Q: The target is a YCII-related domain-containing protein from Prochlorococcus, and the binder is a nanobody, each numbered sequentially along its chain.

Target: MPFFVKTEIIKKEYLINNDLKRKIINEHIDWVKKLKKEGINIKSGFLVDELNRPGDGGLLILEMNNYRNALKIIKNDPMIKNDLVEWKLNEWVDPNKSI

Starting nanobody: EVQLVESGGGVVQPGGSLRLSCAASGFTVSDAVMYWYRQAAGIERELIAAILVTGYTYYVDSVKGRFTISRDNSENTMYLQMNSLRAEDTGLYYCARPDLSRGGHSTSKDNIWGQGTLVTVSS

Here is the predicted structure of the unmutated complex.
């Protein structure tokens, strides 16, 4: 099955409200756990630099049968529903296996 | 079709109160984050209040303690209760929500907007 990748960055207008960010991030974590219990192959995390410092970006990986169904799932992400992030969803294609 | 229609604007004296309404159609108000923006003459729209899907509320410092955002699912309407109004609060008030109909991405300026309702605070 294809893999899809959501990249995201927290919007600047919310960067100074740590309580809001923490609340929505916790809802996101619970949402991912629920999807895993439903049998969906999903991983989510944030990106760190070479000094293990958190960046301003997150990454979510999702196995799904097509882009439309992946998008349908992603639109329920609390990070997206609460407009906390700028985001993009792409299919990840392994050129060695796809050809 | 998603639509937002503001109402309740008017002329009020300093220290007065006003309640704005944002009637929503095409979605349930509790299923999306909702915003109030205001625009004074010659200035870009500024975010003044938000209510998240969870019910968490946010206010800019200039309105905090004077304005209260709320929503009512039975009327499918968001509200802005404005108390202790000042001349500086004069402007066009817009409700907004994120536009998620665009495929696979979003930017910070992708909102669905109402037409605006005018609030004038004058003696």

Where do they meet?

A: The site spans target helices carrying L20, E27, K81 and N82, a loop residue, D83, and a strand that includes E86 through L89. The nanobody's CDR1 and CDR2 loops gather around target N82, while CDR3 runs along the strand. All structures and effects on binding here are computational judgments from a structure prediction model, not measurements.

Q: Trial 1 puts V33F and S106R into the nanobody. What happens?

A: Predicted binding is reduced. In the starting design, V33 in CDR1 rests against target N82 and D83, and S106 in CDR3 hydrogen bonds to target W87. Either larger side chain might crowd its site, but the variant cannot be placed reliably. Neither mutation is kept.

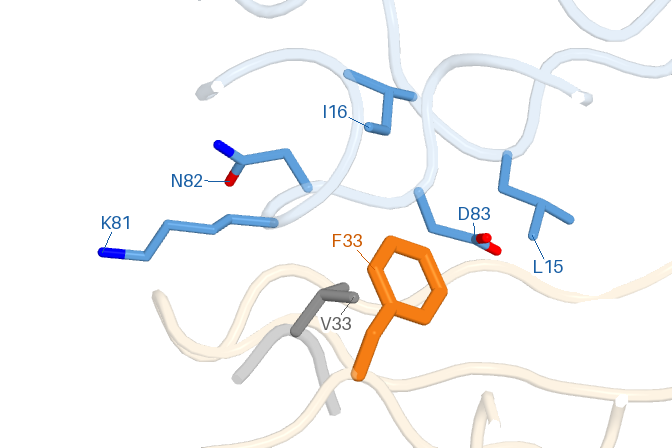
V33F near target K81, N82 and D83, with the old side chain gray, the new one orange and target residues blue. The close-ups each come from a single predicted structure, whose polar contacts are dashed; only those that persist from model to model count as bonds in the text.

Q: What about V33I with L52Y in trial 2?

A: This is a better predicted binder and becomes the best design so far. I33 keeps valine's contacts and adds a backbone hydrogen bond to target K81. In CDR2, L52 lies against target I24 and N82, whereas Y52 meets I16, L20 and N82, a partly hydrophobic patch that may suit a ring. Binder S108 loses its contact with target K11 and a backbone bond to E86. This trial alone cannot divide the credit.

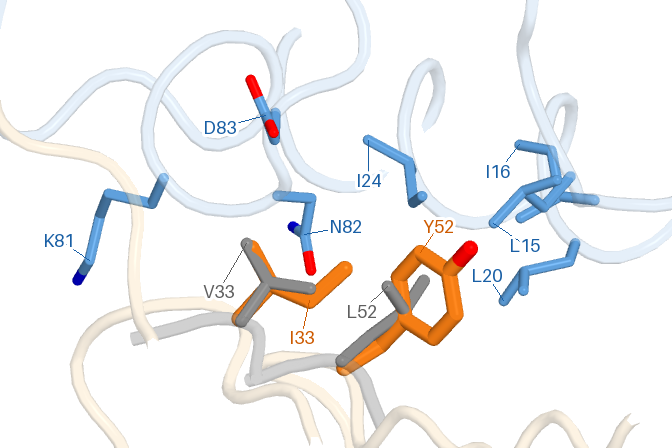
L52Y and V33I among target I16, L20, I24, K81, N82 and D83.

Q: Trial 3 adds Y35I and G104N. How does it fare?

A: It underperforms in silico and is dropped. Isoleucine cannot make the hydrogen bond from Y35, in CDR1, to target D83. G104, in CDR3, pairs its backbone with target L89, which asparagine might disturb. With no dependable model of the complex, either could be responsible.

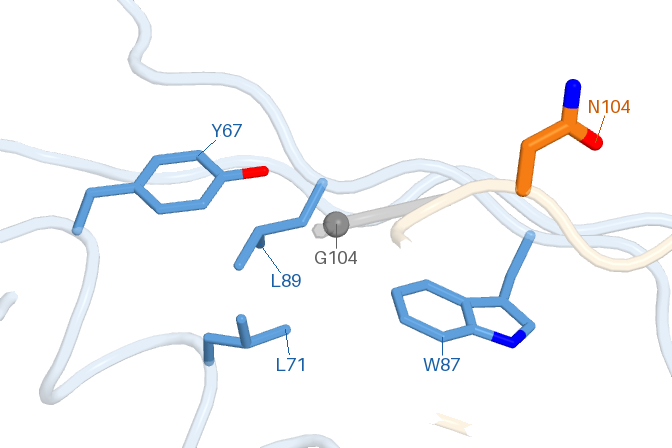
G104N, laid onto the earlier design's pose, near target Y67, L71, W87 and L89.

Q: And trial 4, I33L with K109S?

A: Predicted binding is greatly reduced, and the binding arrangement is uncertain. K109 in CDR3 has no stable contact to lose, so suspicion falls on position 33. Leucine branches farther from the backbone than isoleucine and may fit poorly against target N82 and D83, although it is not tested alone.

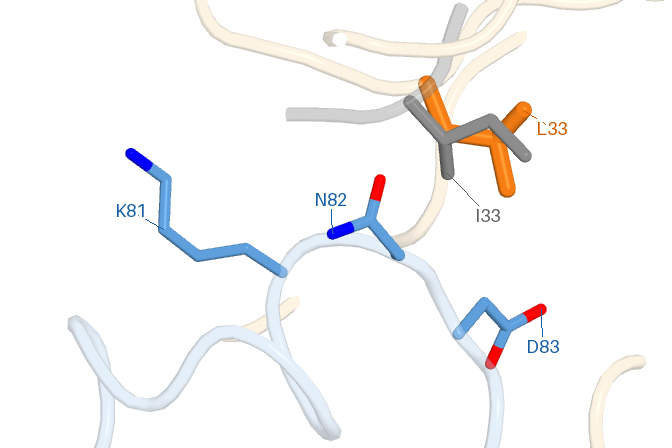
I33L beside target K81, N82 and D83.

Q: What do Y52W and G103R do in trial 5?

A: They make a far poorer predicted binder, with no clear position on the target. Tryptophan may be too large for tyrosine's place among target I16, L20 and N82. Alternatively, arginine may disrupt CDR3 where G103 only grazes target L71 and W87.

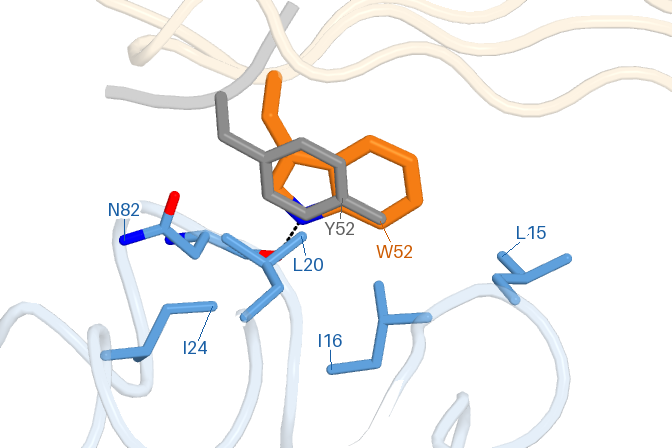
Y52W with target L15, I16, L20, I24 and N82.

Q: Trial 6 is P98K alone. What is the result?

A: It underperforms badly in silico. P98 in CDR3 sits against target D83. A lysine might seem a natural partner for that acid, but no convincing complex emerges. Proline's compact, rigid ring may be needed to fit here or to shape the loop.

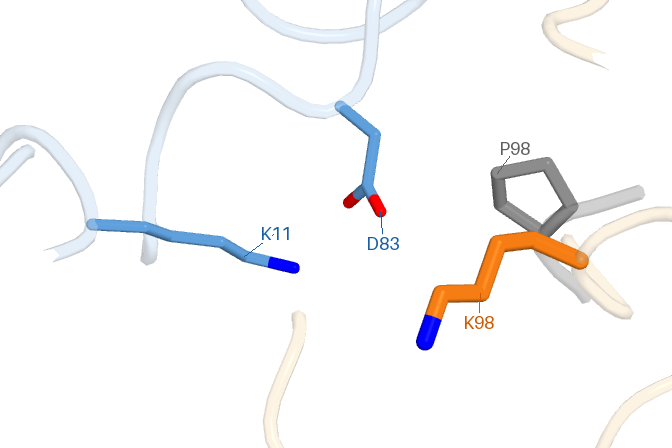
P98K near target K11 and D83.

Q: How about I33W and Y58D in trial 7?

A: Predicted binding falls sharply, and the new contacts cannot be assigned. Tryptophan probably overfills the space I33 occupies beside target K81, N82 and D83. In CDR2, Y58D also replaces a ring lying on target L15 with a charge, a poor match for leucine.

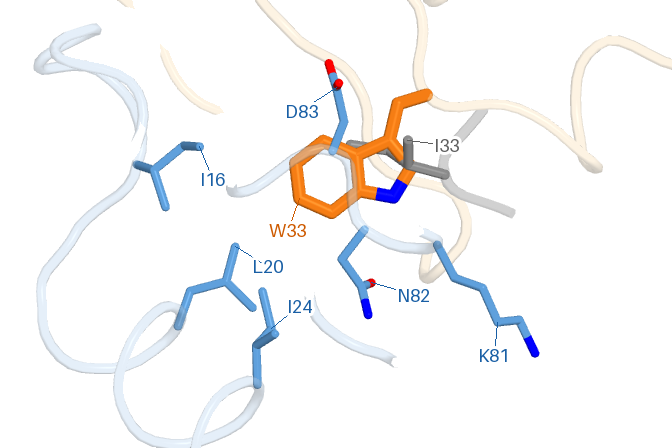
I33W among target I16, L20, I24, K81, N82 and D83.

Q: Trial 8 combines P98A and S106R. Where does that land?

A: It is a much poorer predicted binder, so trial 2 remains the best design so far. Alanine removes the proline ring next to target D83, and arginine replaces a small residue hydrogen bonded to the backbone of target W87. Both could unsettle CDR3, but the modelled complex is too uncertain to show how.

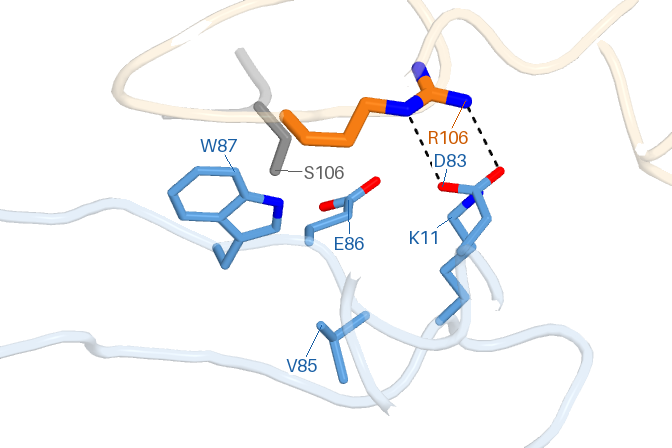
S106R near target K11, D83, V85, E86 and W87.

Q: Trial 9 returns to valine with I33V. What follows?

A: Predicted binding is improved, making this the best design so far. V33 keeps the backbone bond to target K81 and the contact with N82, though it loses D83, and binder Y52 loses target I16. Those losses do not explain the gain. The design now differs from the start only by L52Y, so tyrosine earns the credit for the advance over the start.

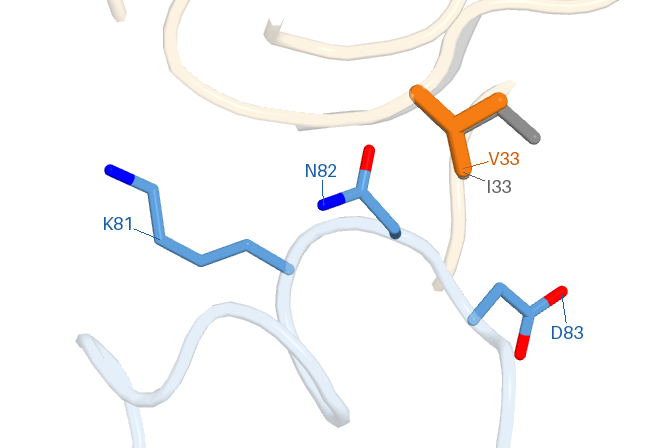
I33V beside target K81, N82 and D83.

Q: What does H105F do in trial 10?

A: The variant is a poorer predicted binder, so histidine stays. H105 in CDR3 leans on target K88, while phenylalanine only brushes target W87. Neighboring binder S106 also loses a hydrogen bond to the W87 backbone. The nonpolar ring seems to seat the loop less well along the strand.

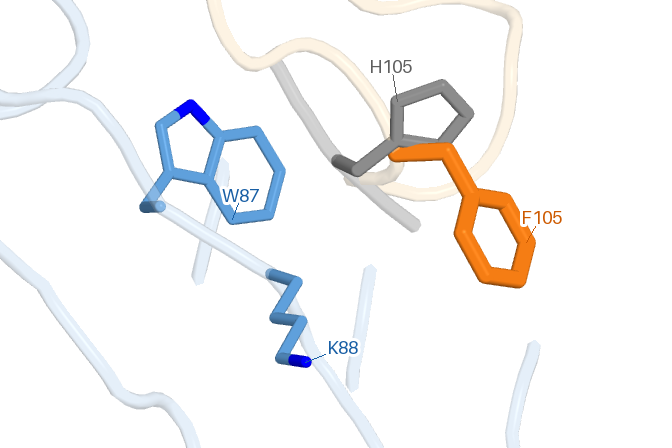
H105F with target W87 and K88.

Q: Trial 11 brings T54K and G104R. How does it compare?

A: It outperforms the best design so far in silico, and both mutations carry forward. In CDR2, K54 touches target E27 as threonine does, but offers a complementary charge. R104 gives up glycine's backbone pairing with target L89 and lies against K88. Binder Y52 regains target I16, while binder S106 loses a bond to the backbone of target W87.

CDR3 appears to slip by a residue, with G103 and H105 now pairing with target L89 and W87. Either mutation could account for the gain.

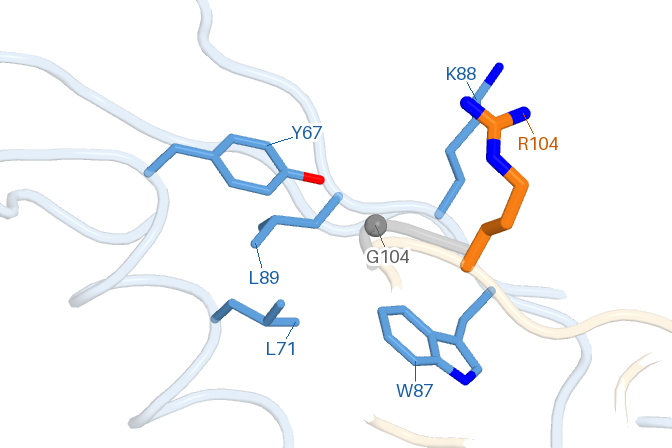
G104R near target Y67, L71, W87, K88 and L89.

Q: And S106T in trial 12?

A: Predicted binding is essentially unchanged, and serine is retained. S106 now hydrogen bonds to target E86 and, through its backbone, to K11. Threonine only skims target E86 and W87, which suggests that those bonds contribute little.

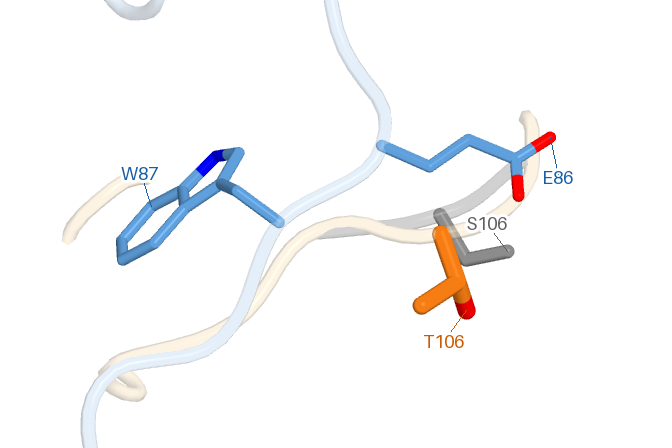
S106T beside target E86 and W87.

Q: What comes of Y56W and S101V in trial 13?

A: The pair performs about equally in silico and is not adopted. In CDR2, Y56 contacts target L20 and K23, and tryptophan extends that to I24 and E27. In CDR3, V101 meets target K75, where serine just grazes L71. Binder Y52 also gains target I24, and binder K54 forms a salt bridge with target E27. More contacts need not mean a better prediction.

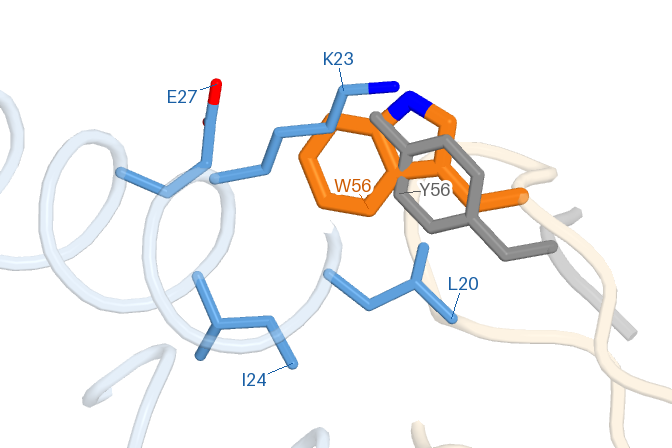
Y56W with target L20, K23, I24 and E27.

Q: Trial 14 changes CDR3 with R102E and G103M. What is the effect?

A: It is a comparable predicted binder, and neither mutation is kept. Position 102 trades a glancing contact with target L71 for one with K75, perhaps too peripheral for charge to matter. M103 exchanges the pairing with target L89 for a backbone bond to Y67 and packing against Y67 and L71, while binder Y52 loses target I16. Gains and losses may cancel.

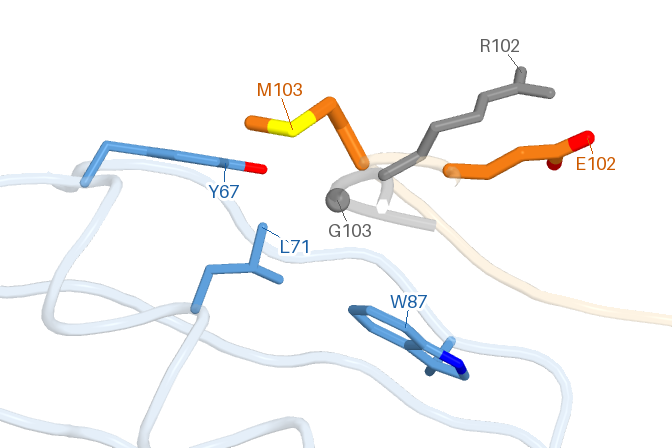
G103M and R102E near target Y67, L71 and W87.

Q: How do H105G and T107S fare in trial 15?

A: Predicted binding holds steady, as does the best design so far. Glycine loses histidine's hydrogen bond to target D83 and its packing against W87, but preserves the backbone pairing with W87, which may be what counts. Binder position 107 makes no lasting contact either way.

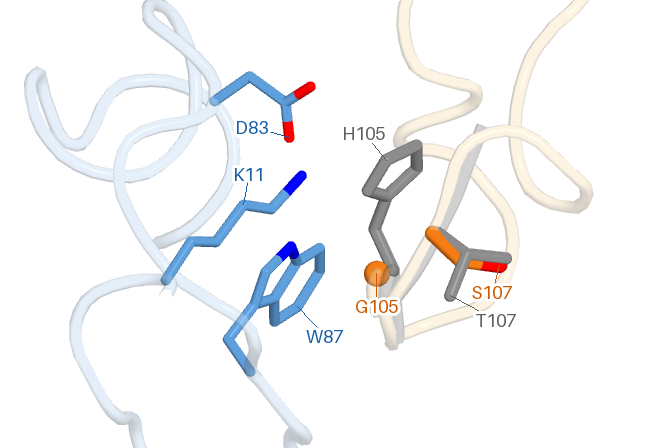
H105G and T107S near target K11, D83 and W87.

Q: What about S106I in trial 16?

A: It comes out level in silico and is not taken up. Like threonine, isoleucine loses serine's bonds to target K11 and E86 and has only faint contact with E86 and W87. In this design, the position apparently needs no hydroxyl.

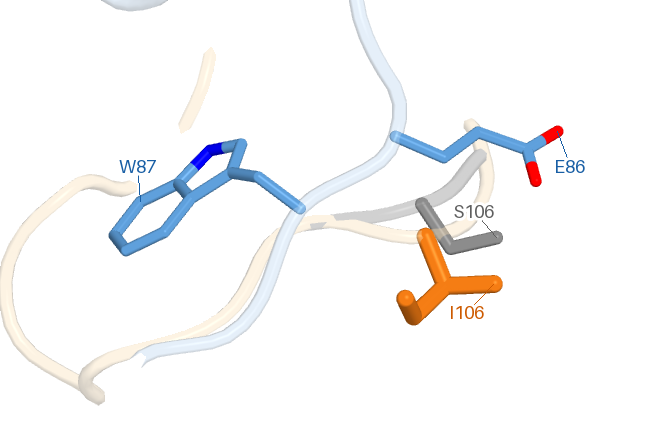
S106I beside target E86 and W87.

Q: Trial 17 restores glycine with R104G. What happens?

A: Predicted binding is about the same, so R104 stays. Glycine swaps the contact with target K88 for backbone pairing with L89. Since this variant still carries K54, T54K is the likelier source of the gain in trial 11.

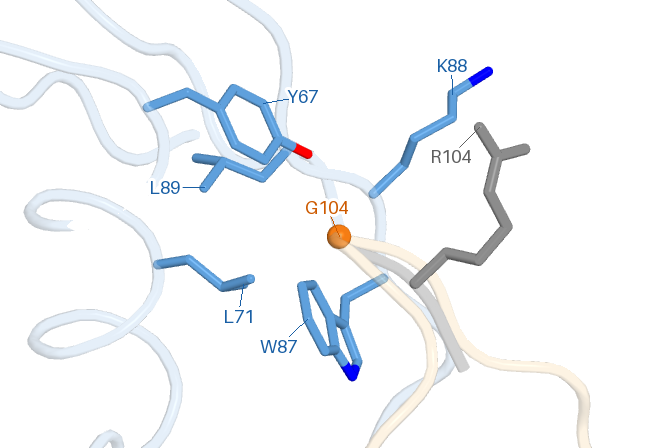
R104G near target Y67, L71, W87, K88 and L89.

Q: And V33Y in trial 18?

A: That gives a far poorer predicted binder. V33 bonds to the backbone of target K81 and nestles against N82 and D83, while the tyrosine variant has no trustworthy placement. This single mutation suggests a tight space, consistent with the paired trials containing phenylalanine, leucine or tryptophan there.

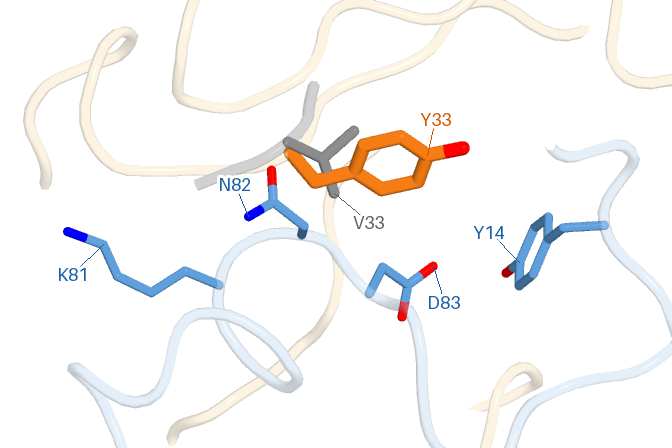
V33Y with target Y14, K81, N82 and D83.

Q: Which design is best overall?

A: The one from trial 11, carrying L52Y, T54K and G104R. It is a far better predicted binder than the start, with moderate confidence in its modelled interface.

Its sequence: EVQLVESGGGVVQPGGSLRLSCAASGFTVSDAVMYWYRQAAGIERELIAAIYVKGYTYYVDSVKGRFTISRDNSENTMYLQMNSLRAEDTGLYYCARPDLSRGRHSTSKDNIWGQGTLVTVSS

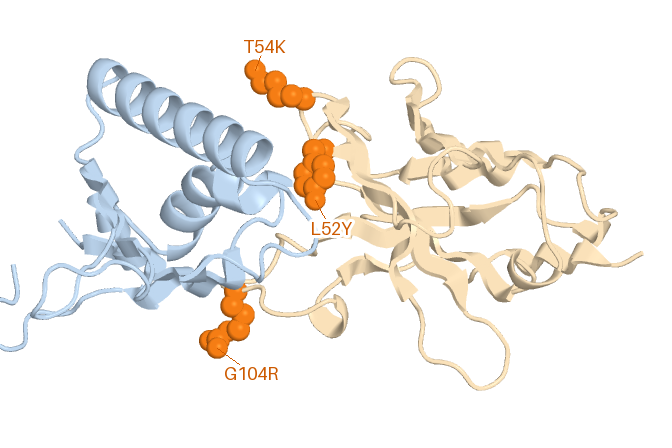
The whole final complex, with the target pale blue, the binder pale orange and the side chains from L52Y, T54K and G104R as orange spheres.

Q: What does this target want from a binder?

A: The predictions favor a close fit around target K81, N82 and D83, supplied by the binder's small, branched V33 and compact P98, with Y35 and V53 adding hydrogen bonds. They favor tyrosine at binder position 52 against target I16 and L20, and probably lysine at 54 near target E27. Binder L47, Y56 and Y58 cover target L15 and L20, and binder L100 meets target K75 and I80.

Along the target strand at W87 and L89, backbone pairing seems to matter more than particular side chains, and binder positions 101 to 107 accept several substitutions without predicted gain.

The clearest things to avoid in the binder are bulk at 33, lysine at 98 and, in the design where it is tried, phenylalanine at 105. Y35I, Y52W, Y58D, P98A, G103R, G104N and S106R also warrant caution, though each is disfavored only as part of a pair.